Reading the interface between a minibinder and a thioredoxin family protein

The target was a thioredoxin family protein from Synechococcales.

Target sequence: MAALPPLTLFSREGCCLCAGLADRLAALPLPPQLQVVDIDTDPALKARYDLEVPVLAVGRSSGLIELPRVPPRLRGDGLERWLGKALAALSPPPA

Starting minibinder sequence: GISARDMNELFDLLGDEFIEVHNFWYKYKMSKNKKKLKKKAKKYKRKFKRLAKRIKGSKAAKRMQREINNQ

A model of the two together, with the target as the first chain:
């Protein structure tokens, strides 16, 4: 089982659901690197994500690709497994 | 206000439909120009009221409804 790739979390100040997701990711046995992006610092990000945070994304050669929304009760091994399946469903890793 | 625990419980019970309500609620609370958000505030207040009916007996839903109503 390969380690999780670096992930991006689109977030904002005061977002309780965003903080909760970040905490669950940090508590994984092998936590991925996580870049937290404050959508309120960029008008394009705000326009896209204003009513959508938290949104988790992964880097691909074509840019950032959004993952499906993480179920709220998943943590630990269950969360790791879910992330692996979501990543596999997007596209193969770059060669 | 409403706690992180309540927010996560509501997301668990209501799914993606609560995400939009939660985001708007935060935006509205922090807005310096609530007049521009007045129509949307009524829309999301009605949306949450409809969603809360699906989870009768939830203390988190009652607390969230009270917070929304106080705005």
């Amino acid at each position: 089982m390969a380690a999780l790739p670096p992930l991006t979390l689109f977030s904002r100040e005061g977002c309780c659901l965003c903080a909760g997701l970040a905490d669950r990711l940090a508590a994984l046995p092998l936590p991925p690197q996580l870049q937290v992006v404050d959508i309120d610092t960029d008008p394009a990000l705000k326009a896209r994500y204003d009513l959508e945070v938290p949104v988790l994304a992964v880097g691909r050669s074509s840019g950032l690709i959004e993952l499906p929304r993480v179920p709220p009760r998943l943590r630990g091994d269950g969360l790791e497994r879910w992330l692996g399946k979501a990543l596999a469903a997007l596209s193969p890793p770059p060669a | 206000g409403i706690s992180a625990r309540d927010m996560n419980e509501l997301f668990d019970l209501l799914g993606d439909e609560f995400i939009e309500v939660h985001n708007f609620w935060y935006k509205y609370k922090m807005s310096k120009n609530k007049k521009k958000l007045k129509k949307k505030a009524k829309k999301y207040k009605r949306k949450f009221k409809r969603l809360a009916k699906r989870i009768k007996g939830s203390k988190a839903a009652k607390r969230m409804q009270r917070e929304i109503n106080n705005q």

Every structure and every change in binding described here was predicted by computation, and none was checked by measurement.

The first design carried Phe24Ser, which was predicted to weaken binding relative to the starting sequence. Binder Phe24, in helix 2, had only grazed target Leu51, and the serine variant could not be placed reliably on the target. So faint a contact did not explain the loss. The starting sequence remained the parent sequence, the best so far and the basis for the next edit.

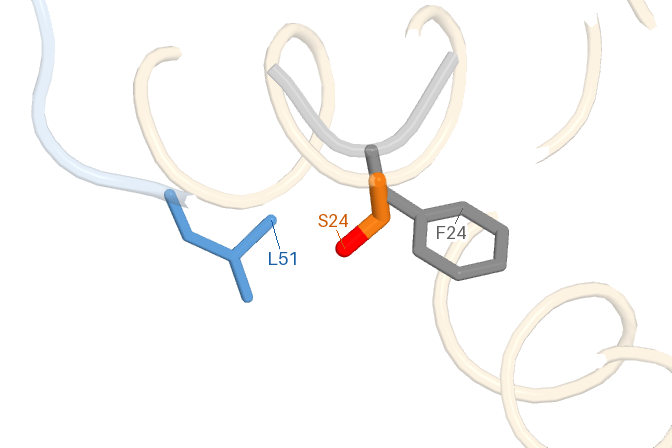
Phe24Ser near target Leu51, overlaid on the parent pose, with the old side chain in gray, the new one in orange and the target in blue. Each close-up shows one of several predicted models, with close polar atoms joined by dashes; a bond that most other predictions lack is treated as absent in the text.

Ala4Ser, in helix 1, left predicted affinity essentially unchanged. Alanine and serine both rested against target Cys16, suggesting that an added hydroxyl group was tolerated there but had little to offer. The edit was not kept.

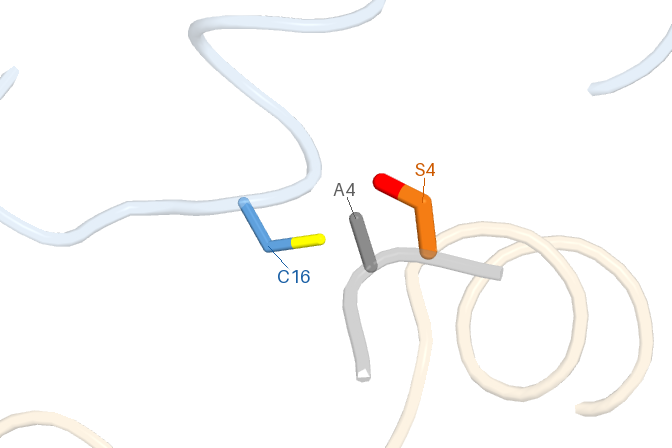
Ala4Ser beside target Cys16.

Asn23Asp + Lys27Tyr + Tyr44Leu gave a predicted loss. In binder helix 2, Asn23 had hydrogen bonded to the backbone of target Leu51 and Val53, and Lys27 had formed a salt bridge with target Asp50. Tyr44, in binder helix 3, had only brushed target Leu51. No dependable model of the new complex emerged. Adding a negative charge and removing a positive one near an acidic loop may have been unfavorable, but the effects of the edits could not be separated.

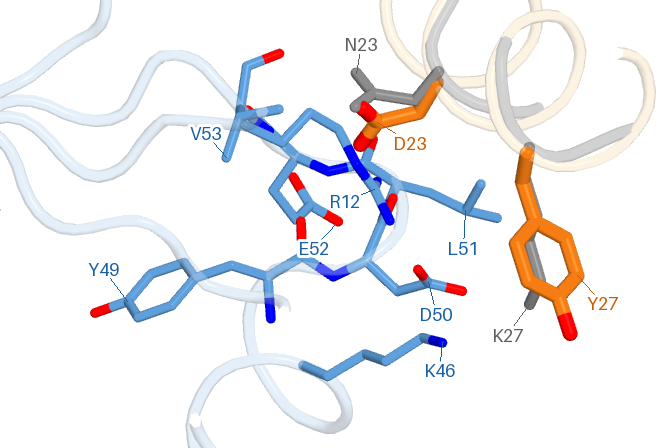
Asn23Asp and Lys27Tyr overlaid on the parent pose, near target Asp50, Leu51, Glu52 and Val53.

With Phe11His, in helix 1, predicted affinity increased greatly. Phenylalanine had lain against target Leu17, Arg69 and Pro72, and histidine kept the Leu17 and Pro72 contacts. Binder Asn8 and His22 gained hydrogen bonds to the backbone of target Cys16, although binder Asp12 and Asp16 lost their respective salt bridges to target Arg73 and Arg69. The more polar ring may have let the binder settle into a better position for backbone hydrogen bonding. This design became the parent sequence.

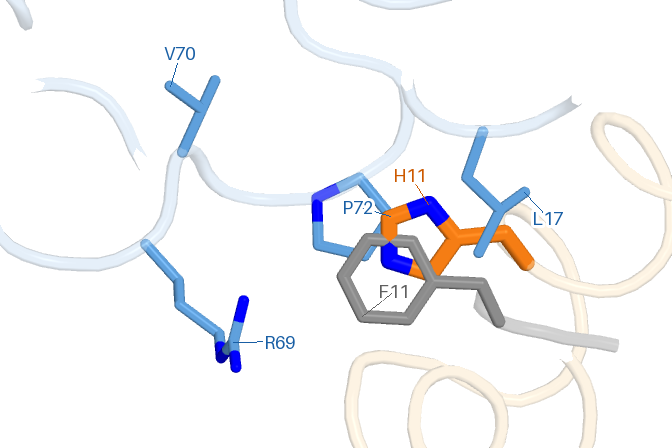
Phe11His among target Leu17, Arg69, Val70 and Pro72.

Asn8Asp, also in helix 1, was expected to reduce affinity sharply. Asparagine had hydrogen bonded to the backbone of target Cys16 and leaned on target Leu17, whereas aspartate hardly reached the target. Binder Ala4 and His11 also lost their packing on those same target residues. Aspartate resembles asparagine in shape but is charged and lacks its hydrogen bond donor, and either difference could have accounted for the result.

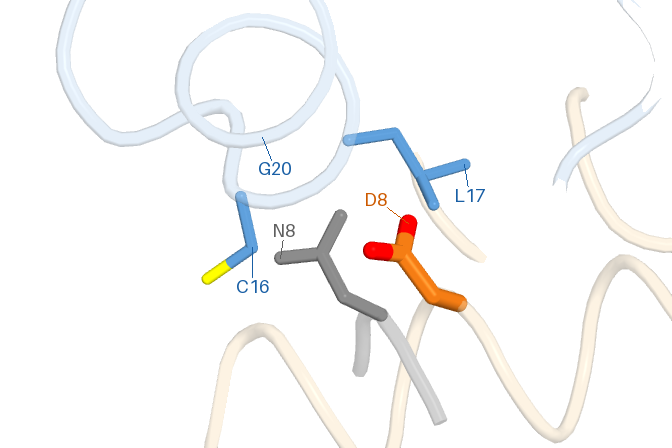
Asn8Asp near target Cys16, Leu17 and Gly20.

His11Trp made no appreciable difference to predicted binding. Tryptophan preserved the contacts with target Leu17 and Pro72 and extended to Pro54, while binder Phe18 came against target Leu17. The site evidently had room for a large ring, so smaller size alone was unlikely to explain the advantage of histidine over phenylalanine. A polar group, which histidine and tryptophan share, was another possibility. The parent sequence kept His11.

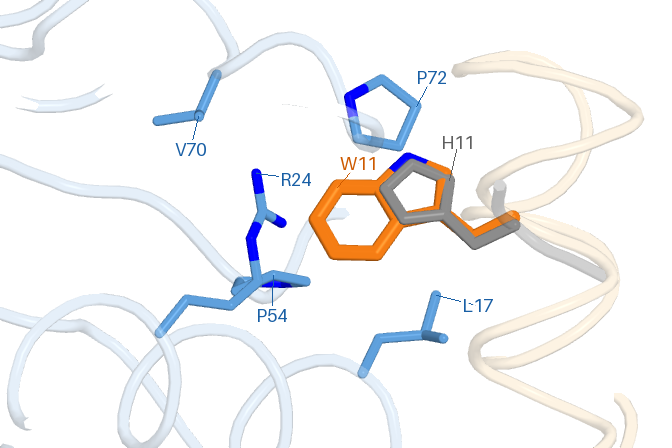
His11Trp with target Leu17, Pro54 and Pro72 among the surrounding residues.

Ile19Glu, in helix 2, produced a large predicted loss. Isoleucine had packed against target Arg69, and the glutamate variant had no reliable bound arrangement. Although a glutamate can pair with an arginine, this position probably needed a nonpolar surface, and burying a carboxylate carries the cost of stripping away its water.

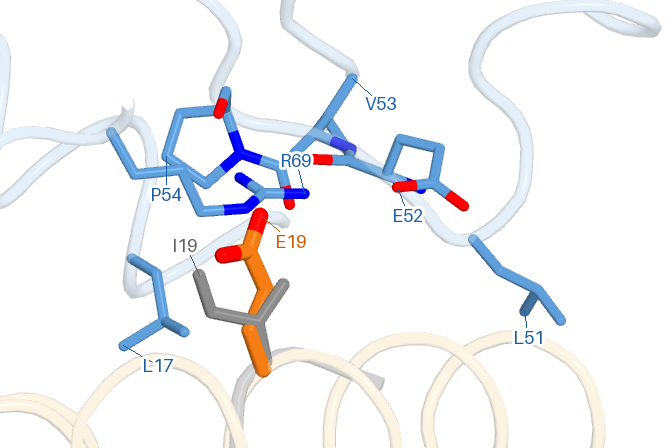
Ile19Glu overlaid on the parent pose, near target Leu17, Glu52, Val53 and Arg69.

Asn23Glu was predicted to weaken binding severely. Binder Asn23 had touched target Leu51 and hydrogen bonded to the backbone of Leu51 and Val53, and the position of the variant was too uncertain to assign new contacts. A longer, negatively charged side chain was plausibly a poor match for a loop that already carried target Asp50 and Glu52.

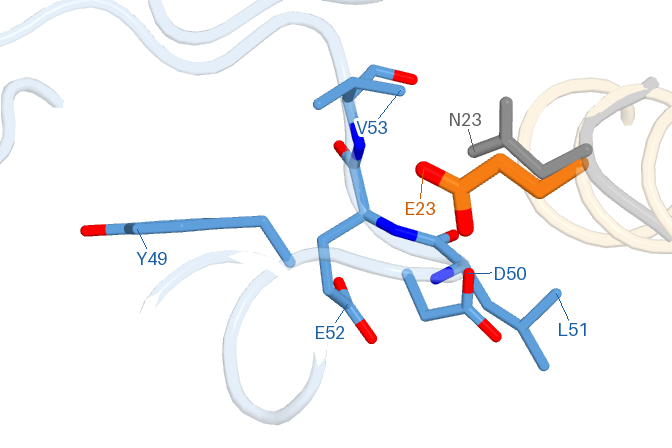
Asn23Glu overlaid on the parent pose, alongside target Tyr49 through Val53.

For Asp16Gln, early in helix 2, predicted affinity decreased steeply. Both side chains lay against target Arg69, and the only contact lost was between binder Glu20 and target Leu51, which hardly explained so large an effect. Even without a salt bridge in the parent sequence, the aspartate may have supplied a useful attraction to the nearby target arginines.

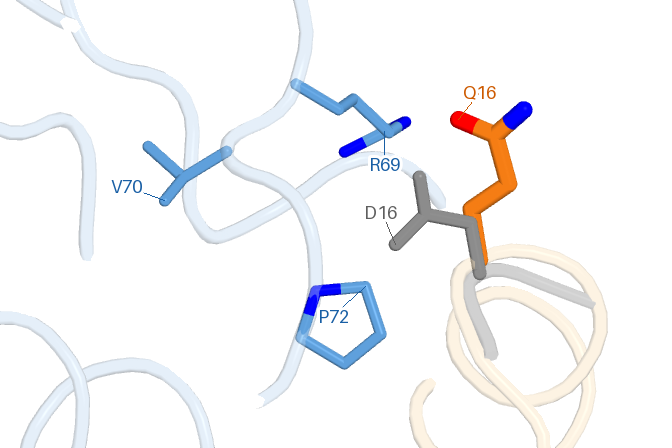
Asp16Gln near target Arg69, Val70 and Pro72.

Asn8Tyr led to a predicted loss. Tyrosine retained a hydrogen bond to the backbone of target Cys16 and spread across Cys16, Leu17 and Gly20, and binder Asp12 regained its salt bridge with target Arg73. However, binder His22 lost its hydrogen bond to target Cys16. The bulky ring seemed to obtain extra contact at the expense of a more valuable interaction nearby.

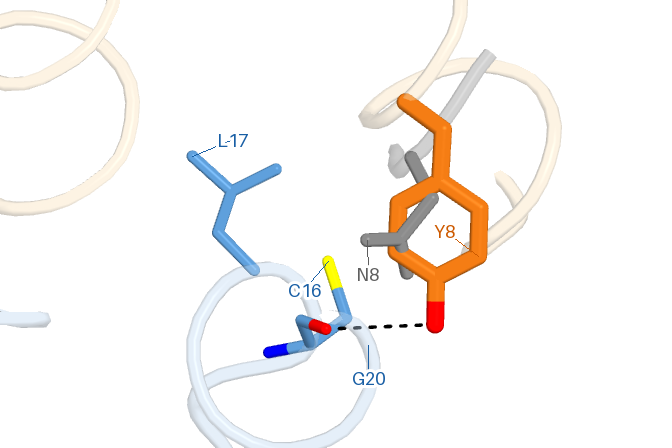
Asn8Tyr beside target Cys16, Leu17 and Gly20.

Asp12Trp + Ile19Trp + Lys27Leu was expected to reduce affinity greatly. These edits removed the charges that had paired binder Asp12 with target Arg75 and binder Lys27 with target Asp50, and enlarged the side chain facing target Arg69. The resulting complex could not be modelled with confidence. Lost charge pairing and crowding were both plausible causes, and this design could not distinguish between them.

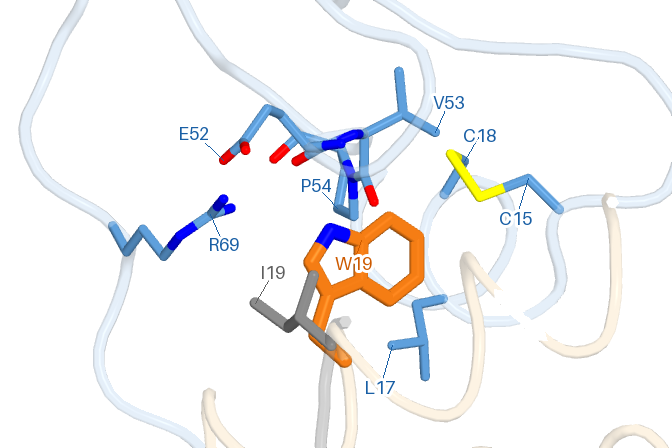
Ile19Trp from the combined design, overlaid on the parent pose near target Leu17, Glu52, Val53 and Arg69.

Ala4Arg + Asn23Gly + Tyr44Trp was predicted to bind about as well as the parent sequence. Binder Arg4 contacted target Cys16 and Ala19 and formed a salt bridge with target Asp23. Binder Gly23 gave up the hydrogen bonds that asparagine had made to the target backbone, and binder Trp44 found no lasting contact. A benefit at one position may have offset a cost at another, or each effect may have been small. None of these edits was carried forward.

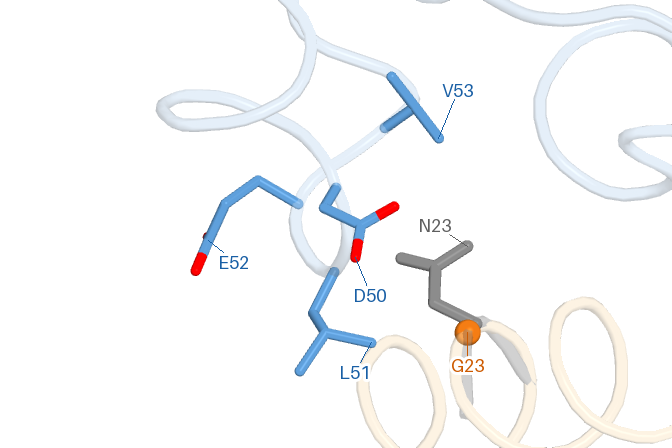
Asn23Gly alongside target Asp50, Leu51, Glu52 and Val53.

Ala4Leu decreased predicted affinity. Where alanine had touched only target Cys16, leucine also reached Leu17 and Gly20. Yet binder Asn8 and His22 both lost their hydrogen bonds to the backbone of target Cys16, and binder His11 came away from target Leu17. Since the long, flexible arginine had been tolerated in combination, the branched shape of leucine may have mattered more than its size.

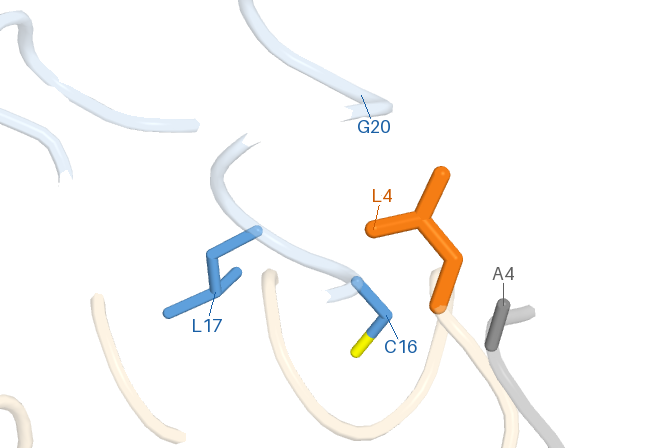
Ala4Leu near target Cys16, Leu17 and Gly20.

Ile19Trp on its own gave a large predicted loss. Isoleucine had rested on target Arg69, but no trustworthy placement was found with tryptophan, perhaps because the broad ring crowded the interface. This edit was therefore damaging enough to account for the earlier combination that contained it, which left the effects of Asp12Trp and Lys27Leu unknown.

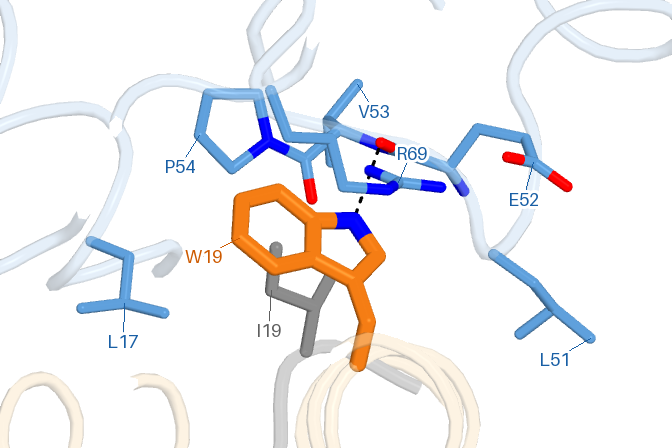
Ile19Trp with target Leu17, Leu51 through Pro54, and Arg69.

His22Phe, in helix 2, was predicted to weaken binding greatly. Histidine had packed against target Cys15 and Leu17 while hydrogen bonding to the backbone of Cys16. Phenylalanine still touched target Cys16 and Leu17, but its ring could not make that bond, and the bond from binder Asn8 disappeared too. The ring nitrogens of histidine thus appeared to supply something that aromatic packing could not.

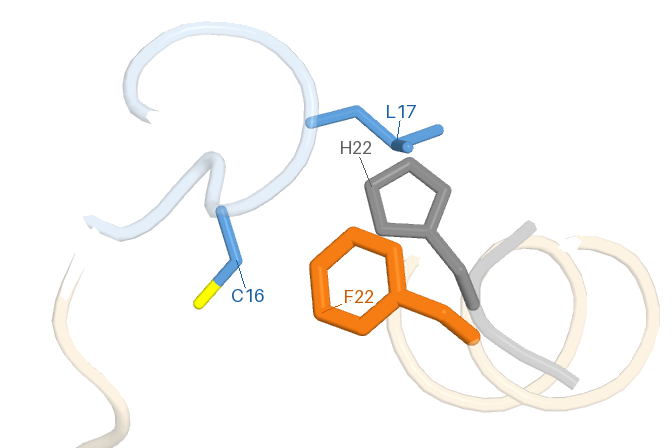
His22Phe near target Cys16 and Leu17, with the parent binder overlaid on the new pose.

Gly15Leu, in the loop between binder helices 1 and 2, brought a steep decrease in predicted affinity. Leucine turned a glancing contact with target Pro72 into closer packing, but binder His22 lost its hydrogen bond to target Cys16. Glycine permits tight turns and close approaches, so a side chain here may have altered how the helices sat on the target.

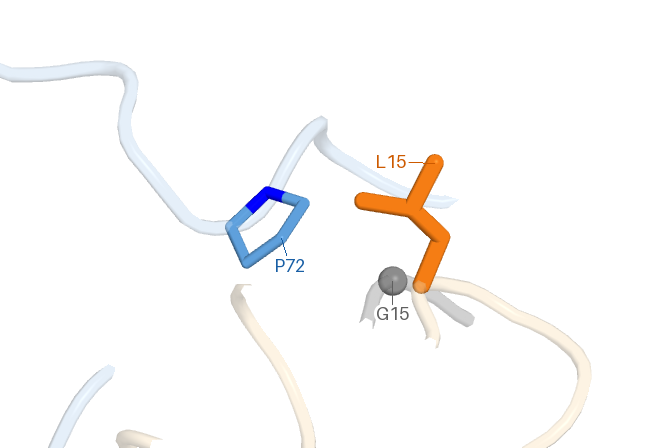
Gly15Leu beside target Pro72.

His22Leu was expected to reduce affinity severely. The edit removed the ring that had lain against target Cys15 and Leu17 and bonded to the backbone of Cys16, and the bound position of the variant remained unresolved. Together with the phenylalanine result, this suggested that a purely hydrophobic side chain was not enough at binder position 22.

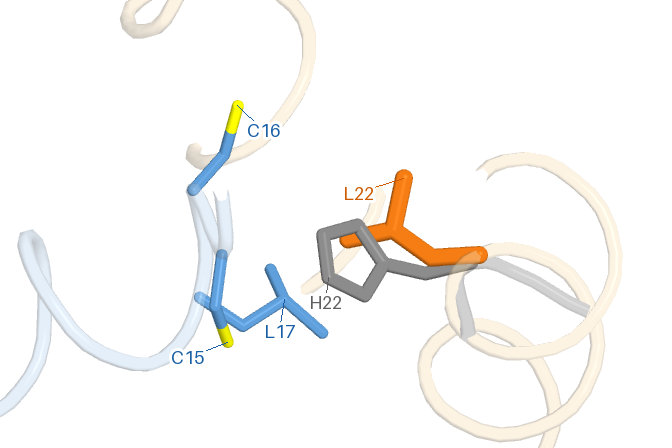
His22Leu overlaid on the parent pose, near target Cys15, Cys16 and Leu17.

Asp12Glu, in helix 1, was predicted to strengthen binding. Glutamate kept the contact with target Arg73 and the salt bridge with Arg75, and added packing against Pro72 and a backbone hydrogen bond to Arg73. The extra methylene group probably let the same charge fit this basic loop more comfortably. The design, now carrying His11 and Glu12, became the parent sequence.

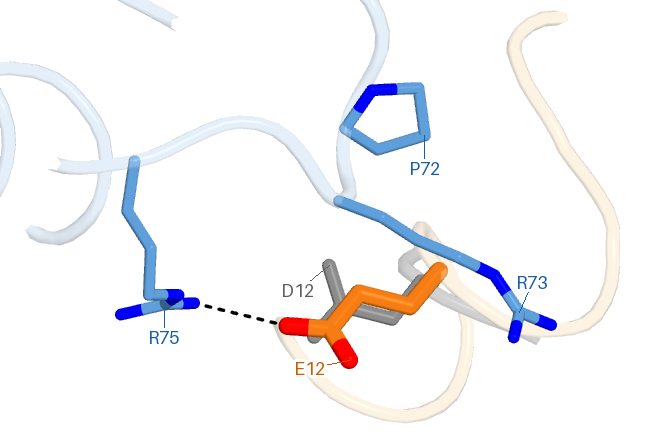
Asp12Glu near target Pro72, Arg73 and Arg75.

His11Tyr + Glu20Pro + Tyr26Val gave a predicted gain. Binder Tyr11 maintained the packing against target Leu17 and Pro72. In helix 2, binder Pro20 largely gave up contact with target Leu51 but removed a negative charge that had sat close to target Glu52. Binder Val26 lost the tyrosine's hydrogen bond to the backbone of target Glu13, stayed against Gly14 and reached Arg12. Elsewhere, binder His22 added packing on target Cys16 and a hydrogen bond to the backbone of Leu17, while binder Asn23 exchanged its hydrogen bond to target Leu51 for packing on Val53. Less charge repulsion and a closer fit of the histidine may both have helped, but no single edit could be credited. All three were kept.

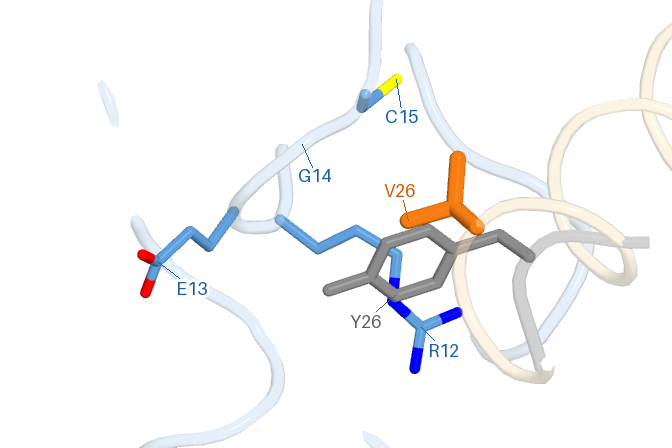
Tyr26Val alongside target Arg12, Glu13, Gly14 and Cys15.

That design was the best of the series. It differed from the starting sequence by Phe11Tyr + Asp12Glu + Glu20Pro + Tyr26Val, had a confidently modelled interface and was predicted to bind far more strongly.

Final minibinder sequence: GISARDMNELYELLGDEFIPVHNFWVKYKMSKNKKKLKKKAKKYKRKFKRLAKRIKGSKAAKRMQREINNQ

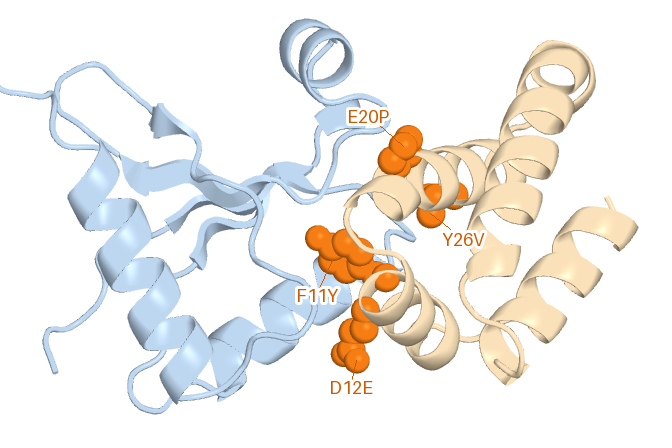
The whole final complex, with the target in pale blue, the binder in pale orange and the side chains that differ from the start as orange spheres.

Above all, the predictions favored a binder that hydrogen bonded to the target backbone at Cys16 and Leu17 while packing around those residues. Binder Asn8 and His22 filled this role, and every replacement tried at either position gave a predicted loss. Binder position 11 lay between target Leu17 and Pro72 and favored an aromatic ring with a polar group: histidine, tryptophan or, tested only in combination, tyrosine. Position 19 favored the moderately sized, nonpolar isoleucine over both glutamate and tryptophan.

Around this center, the predictions favored complementary charge. Binder Glu12 and Asp16 faced the target's arginine-rich loop, with glutamate preferred to aspartate at position 12. Along the acidic target loop from Asp50 to Val53, the best design offered neutral Pro20 and Asn23, hydrophobic Phe24 and positive Lys27, although positions 20 and 27 were never edited alone and Asn23 was dispensable in one combination.

The edits to avoid, according to these predictions, were those that put an acidic side chain at binder position 8, 19 or 23, neutralized Asp16, made position 22 purely hydrophobic or shrank Phe24 to serine. Leucine at position 4 or 15 and tyrosine at position 8 were also disfavored. Each added packing but cost the hydrogen bond from binder His22 to target Cys16, so the predictions favored Ala4 or Ser4, Asn8 and Gly15, which left that bond intact where it had formed.